Substitutions in a minibinder against a Phascolarctobacterium sensory transduction regulator

The target was a sensory transduction regulator from Phascolarctobacterium.

Target sequence: MAEEIKDTEVKEETAEVTAAAEKAEETLAMKKLTALKEFADAHEISGLQYLQINEANLLVNTRLLVEGQTLPLFIVVNNSVYTYLQAHLVTLTEEKKAATLSYLNELNNEFNMLKYSINPQGNVILTFSIPAGDDKFDPALVFALVDQLKAHLDTHYSALMEKIWSK

Starting binder sequence: MSEDDPAVKEALRRLKELKARAERIAERRPGDEEVEEAYVDIMLGILQVRIAIPYAASEEAAREAVERVERVIDEFEERVRRLQ

Predicted structure:
Amino acid sequence: MAEEIKDTEVKEETAEVTAAAEKAEETLAMKKLTALKEFADAHEISGLQYLQINEANLLVNTRLLVEGQTLPLFIVVNNSVYTYLQAHLVTLTEEKKAATLSYLNELNNEFNMLKYSINPQGNVILTFSIPAGDDKFDPALVFALVDQLKAHLDTHYSALMEKIWSK
Amino acid sequence: MSEDDPAVKEALRRLKELKARAERIAERRPGDEEVEEAYVDIMLGILQVRIAIPYAASEEAAREAVERVERVIDEFEERVRRLQ
Repeated sequence: MAEEIKDTEVKEETAEVTAAAEKAEETLAMKKLTALKEFADAHEISGLQYLQINEANLLVNTRLLVEGQTLPLFIVVNNSVYTYLQAHLVTLTEEKKAATLSYLNELNNEFNMLKYSINPQGNVILTFSIPAGDDKFDPALVFALVDQLKAHLDTHYSALMEKIWSK
Repeated sequence: MSEDDPAVKEALRRLKELKARAERIAERRPGDEEVEEAYVDIMLGILQVRIAIPYAASEEAAREAVERVERVIDEFEERVRRLQ
């Protein structure tokens, strides 16, 4: 039953990434993550999990409370000028994919700063892409846009779920 | 479901195997930007499913999530094969 070490590996990886970030201070991704962590700590923003795919691709995981539902949110942190917010909204069967895509296109035509999509795993994702002007990453802007993403979903999530499941 | 559910444990075990498989596929083309980007996307998807599985509504939902990860990795392998 060695497979019961579920969260230990994640927690140890998170601690190791934090320690490595303090030692290395090398990649733009690590600098962004450090800035996010320092801002969150200073503003008592809790419930964040810090994850590493590799030294250039890092994540912050948290939850959004939307219409009484808890939705996963990722902040995708990499070496590009962009930082991405990705909220996972629902997982679809293949049968629902085509009708849902049509409705997501309607939403995408209505909103210019957001992208609704279905990823290869079948998840409906809402993405916000945040550029860093003048080579400066702004963690306050990132968290302000998390709040705007939540506000958007507070308005639109129920209609999306109704559209998906009413057929 | 809970973390102690045998179906959750099995799903998490399969995800660990799928993670290792994706790593081996990516290593066939080290330094290839297209392969690395696809690999990062796959790893993001695996992490998202791993985090959600203990809270899945049913054994079927957990199993389907893992099966979709496997299908994505199957497609990744075919894409990498065509690049070689």

All structures were generated by computation, and all effects on binding were predicted from them rather than measured.

Mutant 1. Consider I51F, which was predicted to improve binding over the starting design. In the binder's second helix, I51 had rested against target N61 and F74. Phenylalanine kept both partners and also reached target V10 and L51, while binder L47 gained contact with target F74 and binder V69 with target Q121. The larger, flat side chain probably covered this mostly nonpolar patch more fully. The mutant became the parent, the design on which further substitutions were made.

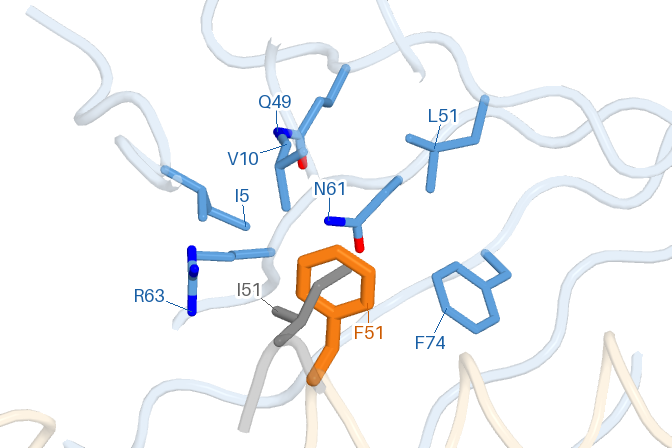
I51F among target residues including V10, L51, N61 and F74, with the old side chain gray, the new one orange and the target's residues blue. Here and below, any dashes link polar atoms that lie close in one sampled model; only those that persist from model to model count as bonds in the text.

Mutant 2. Put simply, G45R/Y55A made the modelled binder hold the target less tightly than the parent did. In helix 2, arginine lay against target Q121, which glycine had only grazed. In the following loop, alanine gave up the tyrosine's hydrogen bond to target R63 and its packing with target T70 and P72. Binder A57 and A61 found new contacts at target T91, but binder L47 left target F74. The loss could not be assigned to either substitution alone, and neither was kept.

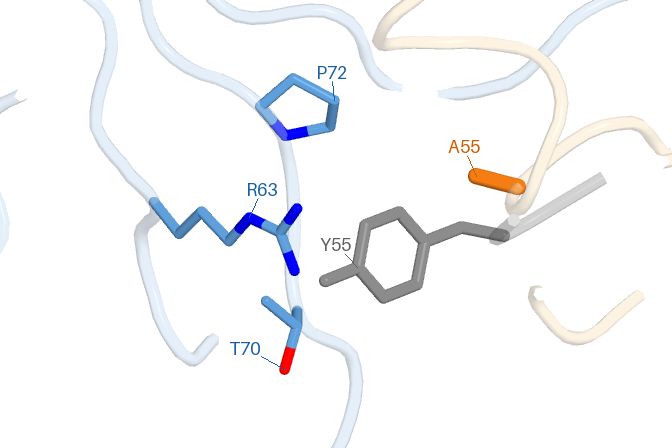
Y55A beside target R63, T70 and P72.

Mutant 3. If the binder carried Y55H, its complex was expected to form less readily. Histidine still lay against target T70 and P72, but its hydrogen bond went to the backbone of target T70 instead of to R63. The shorter, more polar ring may have been a poorer match for this surface, and the parent was retained.

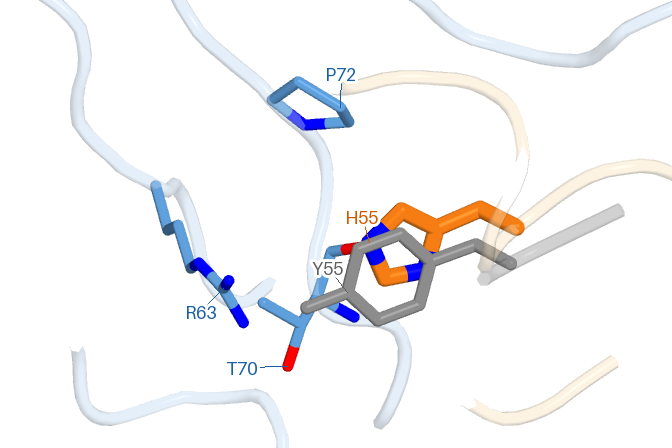
Y55H with target R63, T70 and P72.

Mutant 4. For R50K, the predicted binding outlook was neutral. Binder R50, in helix 2, had formed a salt bridge with target E9, whereas lysine found no lasting partner despite having the same charge. The bridge therefore seemed to contribute little, as is common for ion pairs that compete with water. The substitution was not carried forward.

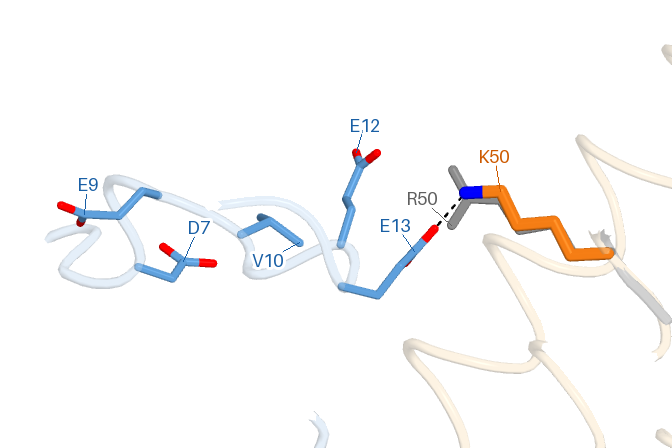
R50K near target D7, E9, V10, E12 and E13.

Mutant 5. When E64K was modelled, the complex was destabilized. From helix 3, the glutamate had touched target T93 and hydrogen-bonded to the backbone of target E94; lysine made no persistent contact. The binder shifted, bringing its V72 against target P120 and Q121 but parting its L47, V49 and A52 from target I53, Q121 and H88, respectively. A carboxylate can accept a hydrogen bond from a backbone amide and lysine's side chain cannot, which may explain the result. The parent stood.

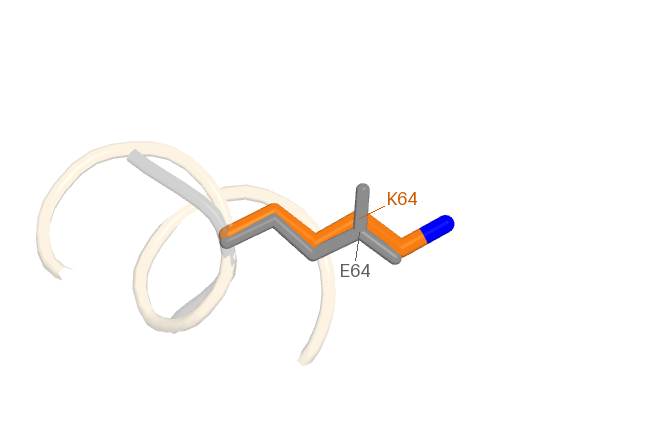
E64K, with the old binder superimposed on the new pose and no target residue near enough to be drawn.

Mutant 6. Consider V40L, which greatly worsened predicted binding. Like valine, leucine at this helix 2 position met target I53 and N57. Nearby, however, binder M43 lost target I53, and more distant contacts were both gained and lost. The site may have had little room for an additional carbon, although the contacts did not fully explain so large an effect. Valine was retained.

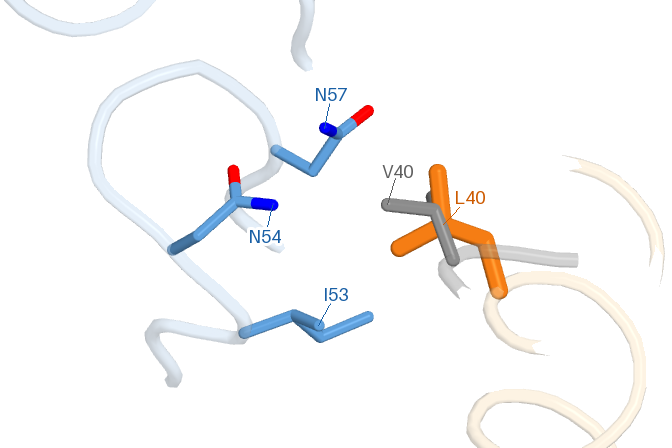
V40L against target I53, N54 and N57.

Mutant 7. In short, Y55L/R68W made the binder's computed grip much weaker. Leucine in the loop lost the hydrogen bond to target R63 and settled among target Q69, L71, P72, H88 and L89, with its backbone bonded to target T91. In helix 3, tryptophan lay on target P120 and Q121, without the arginine's salt bridge to target E94 or its bond to the backbone of target L92. Binder Q48 exchanged target F74 and N119 for H88, and binder L47 also left F74. The new loop contacts apparently did not repay these losses, and the pair was discarded.

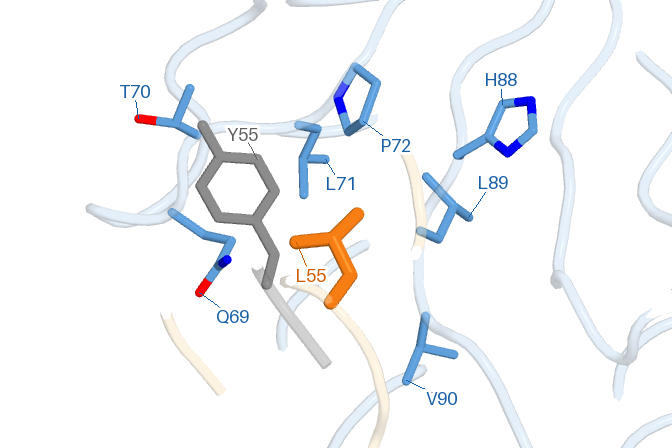
Y55L among target residues including Q69, L71, P72, H88 and L89.

Mutant 8. If the binder underwent Q48Y, the complex was predicted to form far less readily. In the parent, this helix 2 glutamine lay against target F74 and hydrogen-bonded to target Q86 and N119. The mutant could not be placed reliably on the target, so its contacts were unknown. A bulky, rigid phenol plausibly could not reproduce the bonds of a slender amide. The parent was kept.

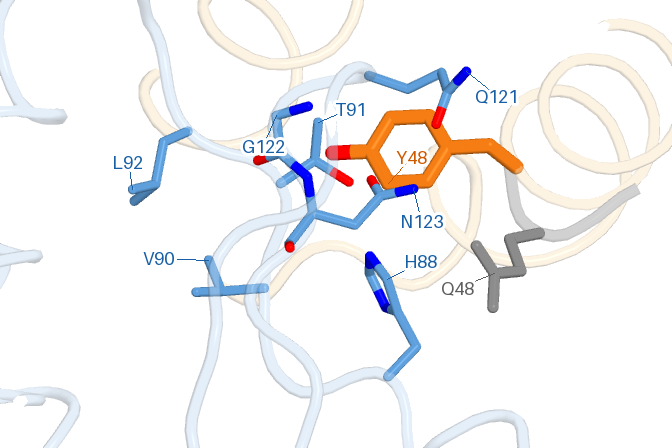
Q48Y, overlaid on the parent's pose, near target residues including H88, V90, Q121 and N123.

Mutant 9. The computed outlook for Y55G was essentially unchanged binding. Glycine made no lasting contact, so the tyrosine's interactions with target R63, T70 and P72 appeared dispensable, or else were offset by greater freedom in the loop. Set beside Y55H, this suggested that an ill-matched side chain could cost more than none at all. The parent kept its tyrosine.

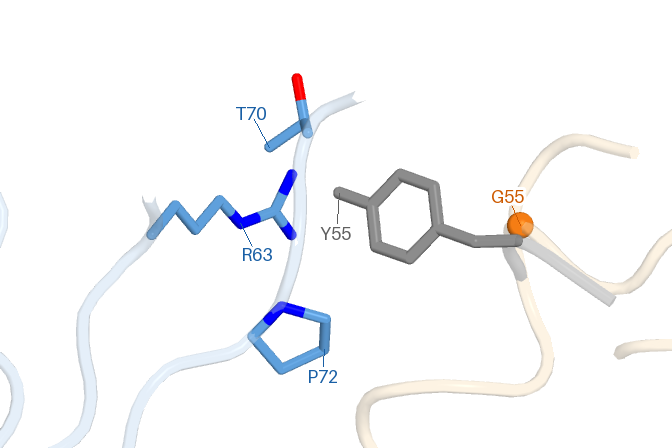
Y55G alongside target R63, T70 and P72.

Mutant 10. When G45Q was modelled, the complex lost stability. Glutamine packed against target Q121 and hydrogen-bonded to it, where glycine had hardly made contact. Despite this and other gains at target H88 and T91, binder L47 lost target F74, and binder Q48 and Y55 lost their hydrogen bonds to target N119 and R63. A side chain here seemed to gain a local contact at the expense of the fit along helix 2. It was not adopted.

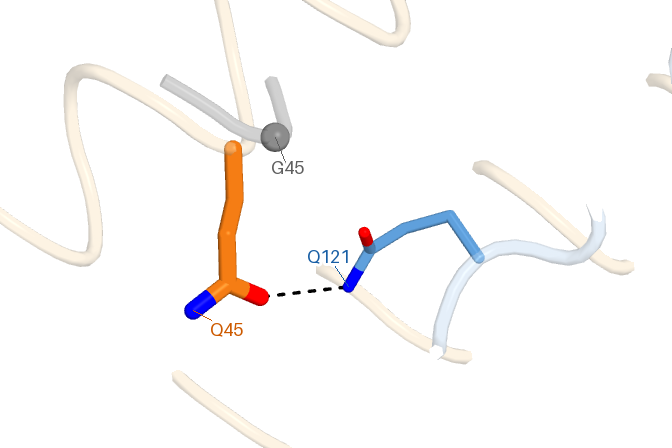
G45Q next to target Q121.

Mutant 11. Consider Q48L/F51T, which weakened binding in the prediction. Leucine touched target P72, F74 and H88 but could not hydrogen-bond to target Q86 or N119, and threonine vacated the patch that phenylalanine had covered. The binder moved, gaining contacts through its E36, Y39 and V72 and losing others through L47, V49 and A52. Either the missing amide or the missing ring could have been responsible, and the parent remained in place.

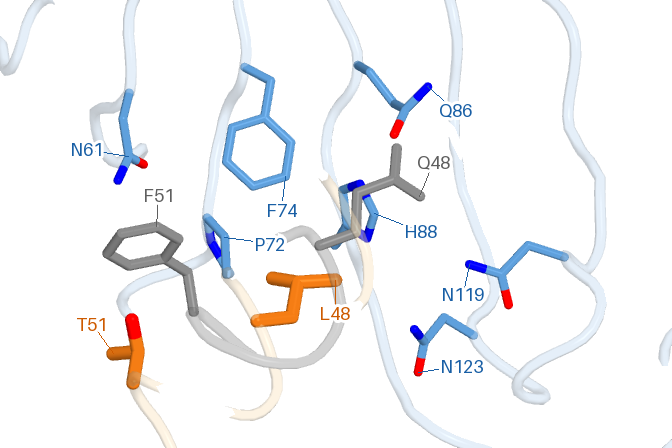
Q48L/F51T with target residues including N61, P72, F74, Q86, H88 and N119.

Mutant 12. Put simply, Q48I/F51T left the modelled binder far more loosely attached. Isoleucine met target F74 and H88 without the glutamine's hydrogen bonds, and threonine only brushed target N61 and R63. The binder again shifted, and its L47, A52 and Y55 lost target I53, H88 and T70, respectively. Since only residue 48 distinguished this mutant from the preceding one, branching close to the backbone may have been an added burden there. The pair was dropped.

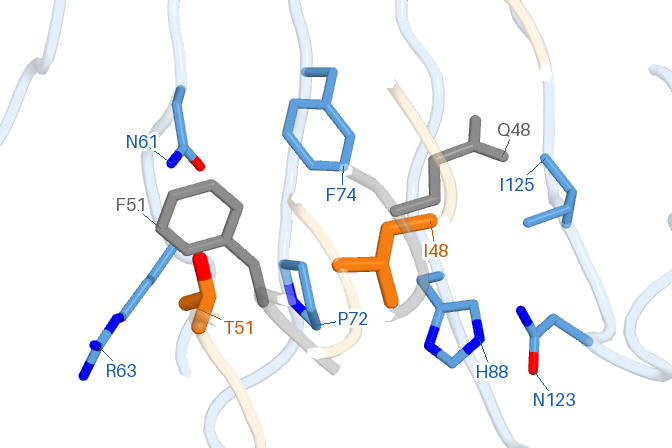
Q48I/F51T with target residues including N61, R63, F74 and H88.

Mutant 13. If the binder carried K19N/V40I, its complex was expected to form much less readily. Binder residue 19, in helix 1, had no stable contact with the target in either form. Isoleucine kept the valine's partners, target I53 and N57, while binder L47 lost target F74. The resemblance to V40L pointed to crowding at position 40, but asparagine favors helices less than lysine does and could also have contributed. Neither substitution was kept.

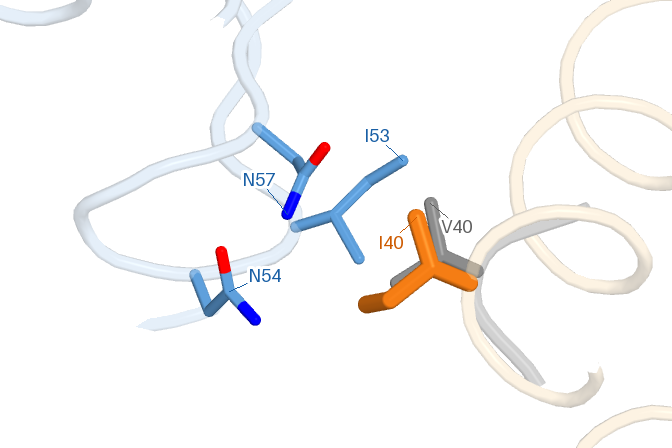
V40I against target I53, N54 and N57.

Mutant 14. For G45N, the predicted binding outlook was negative. Like glutamine, asparagine touched target Q121 and hydrogen-bonded to it, and the same contacts disappeared: binder L47 with target F74, binder Q48 with target N119, and binder Y55 with target R63. The repetition suggested that glycine's lack of a side chain let helix 2 seat well. The parent was unchanged.

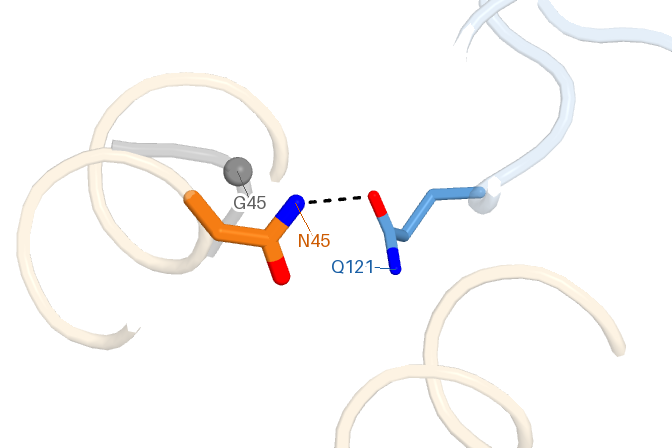
G45N next to target Q121.

Mutant 15. When R50Q/R68P was modelled, the complex was greatly stabilized. Glutamine gave up the salt bridge to target E9. In helix 3, proline kept contact with target Q121 but none of the arginine's links to target L92, E94 or G122. Binder V72 gained target P120 and Q121, and binder F51 gained target Q49, while binder V49, Y55 and E60 lost target Q121, P72 and T93. Proline usually disturbs a helix, but its compact ring may have let this one settle against the target loop. The contacts explained the gain only in part, and neither substitution was tested alone. This mutant, which still carried I51F, became the parent.

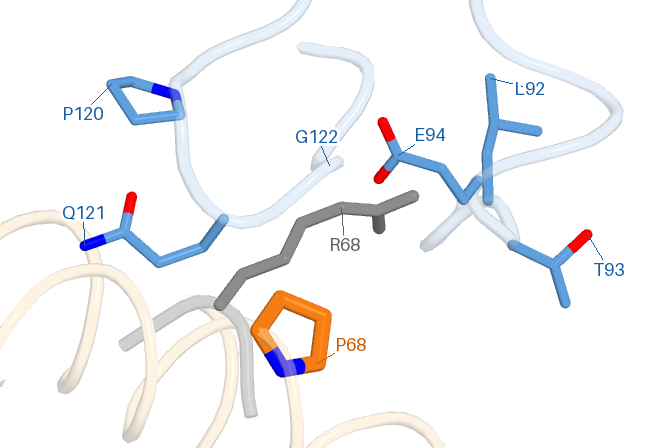
R68P near target L92, T93, E94, P120, Q121 and G122.

Mutant 16. Consider Y39H/Q48F, which was predicted to bind far more weakly than the new parent. In helix 2, histidine rested on target I53, which tyrosine had only skimmed. Phenylalanine abandoned the glutamine's partners, target F74, Q86, N119 and I125, for target P72, H88, V90 and N123. The binder changed position, and its F51 lost target Q49 and L51. Disturbing binder positions 48 and 51 together probably outweighed the new packing, and the pair was rejected.

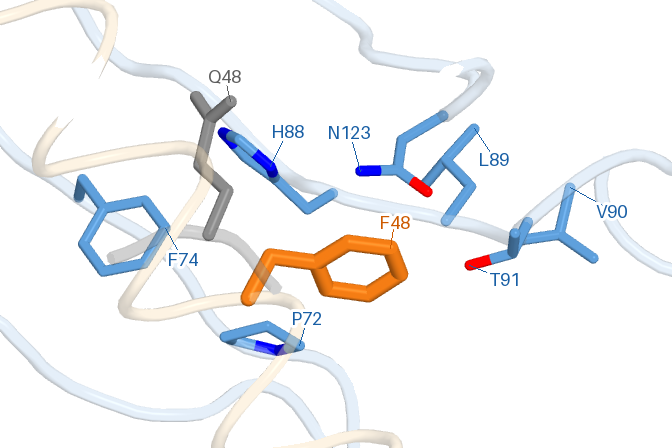
Q48F among target residues including P72, F74, H88, V90 and N123.

Mutant 17. In plain terms, Y39H alone loosened the binder's predicted hold. The tyrosine's glancing contact with target I53 vanished, as did the hydrogen bond from binder E36 to target N54. Tyrosine may thus have helped indirectly, by supporting the neighboring turn of the helix. It was retained.

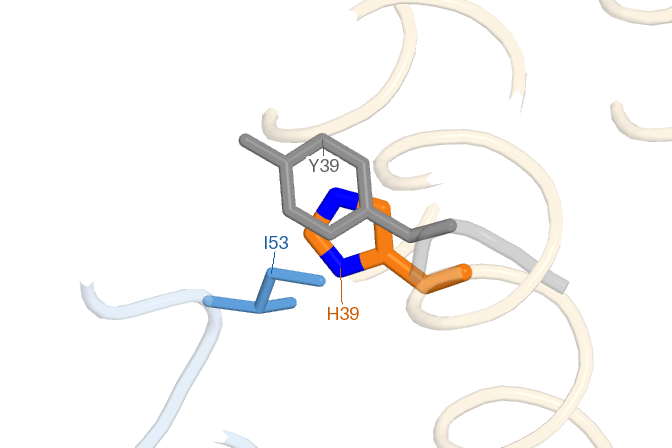
Y39H beside target I53.

Mutant 18. If the binder underwent Q48F alone, the complex was computed to form less readily. The ring kept contact with target F74 and I125 and also lay against target Q86 and H88, but the hydrogen bonds to target Q86 and N119 were gone. Nonpolar packing apparently could not replace them. Neither this substitution nor Y39H was as damaging singly as the two had been together, and the parent stood.

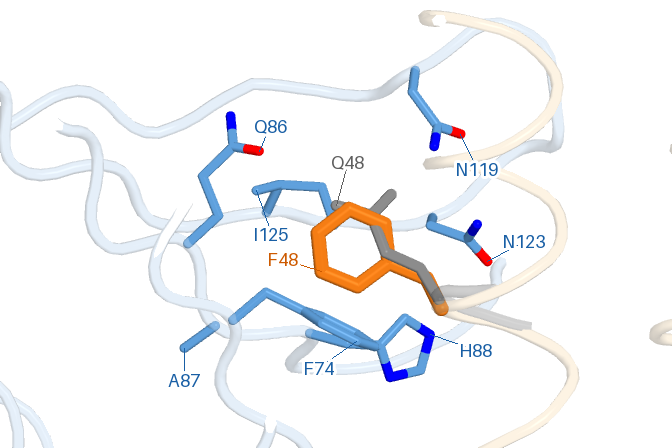
Q48F with target residues including F74, Q86, H88, N119 and I125.

The best design was mutant 15, which carried R50Q/I51F/R68P relative to the start. It was predicted to bind far better than the starting design, and its interface was modelled with confidence.

Final binder sequence: MSEDDPAVKEALRRLKELKARAERIAERRPGDEEVEEAYVDIMLGILQVQFAIPYAASEEAAREAVEPVERVIDEFEERVRRLQ

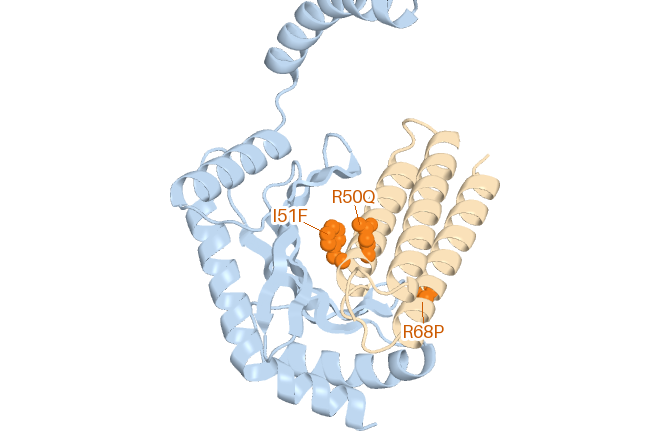
The whole final complex, with the target pale blue, the binder pale orange and the side chains of R50Q/I51F/R68P as orange spheres.

The predictions favored an interface carried by binder helix 2. They preferred an aromatic ring at position 51, spread over target Q49, L51, N61, P72 and F74, and glutamine at 48, packed against target F74 and I125 while hydrogen-bonding to target Q86 and N119. Nonpolar binder M43, L44, L47 and A52 completed this face against target I53, L59, F74 and H88, although they were never varied. Small residues were preferred at two binder sites, valine at 40 and glycine at 45, and tyrosine was preferred to histidine at 39. In helix 3, binder P68, V69 and V72 met the target's P120 and Q121 loop, binder R71 paired with target E94, and glutamate fared better than lysine at 64. Proline at 68 was supported only in company with R50Q.

The changes to avoid, by the same predictions, were aromatic or aliphatic replacements for binder Q48, added bulk at 40 or 45, charge reversal at 64 and histidine at 55. The salt bridge from binder position 50 and the side chain at 55 appeared dispensable, and new contacts near target T91 brought no net benefit when the packing of helix 2 on target F74 was disturbed.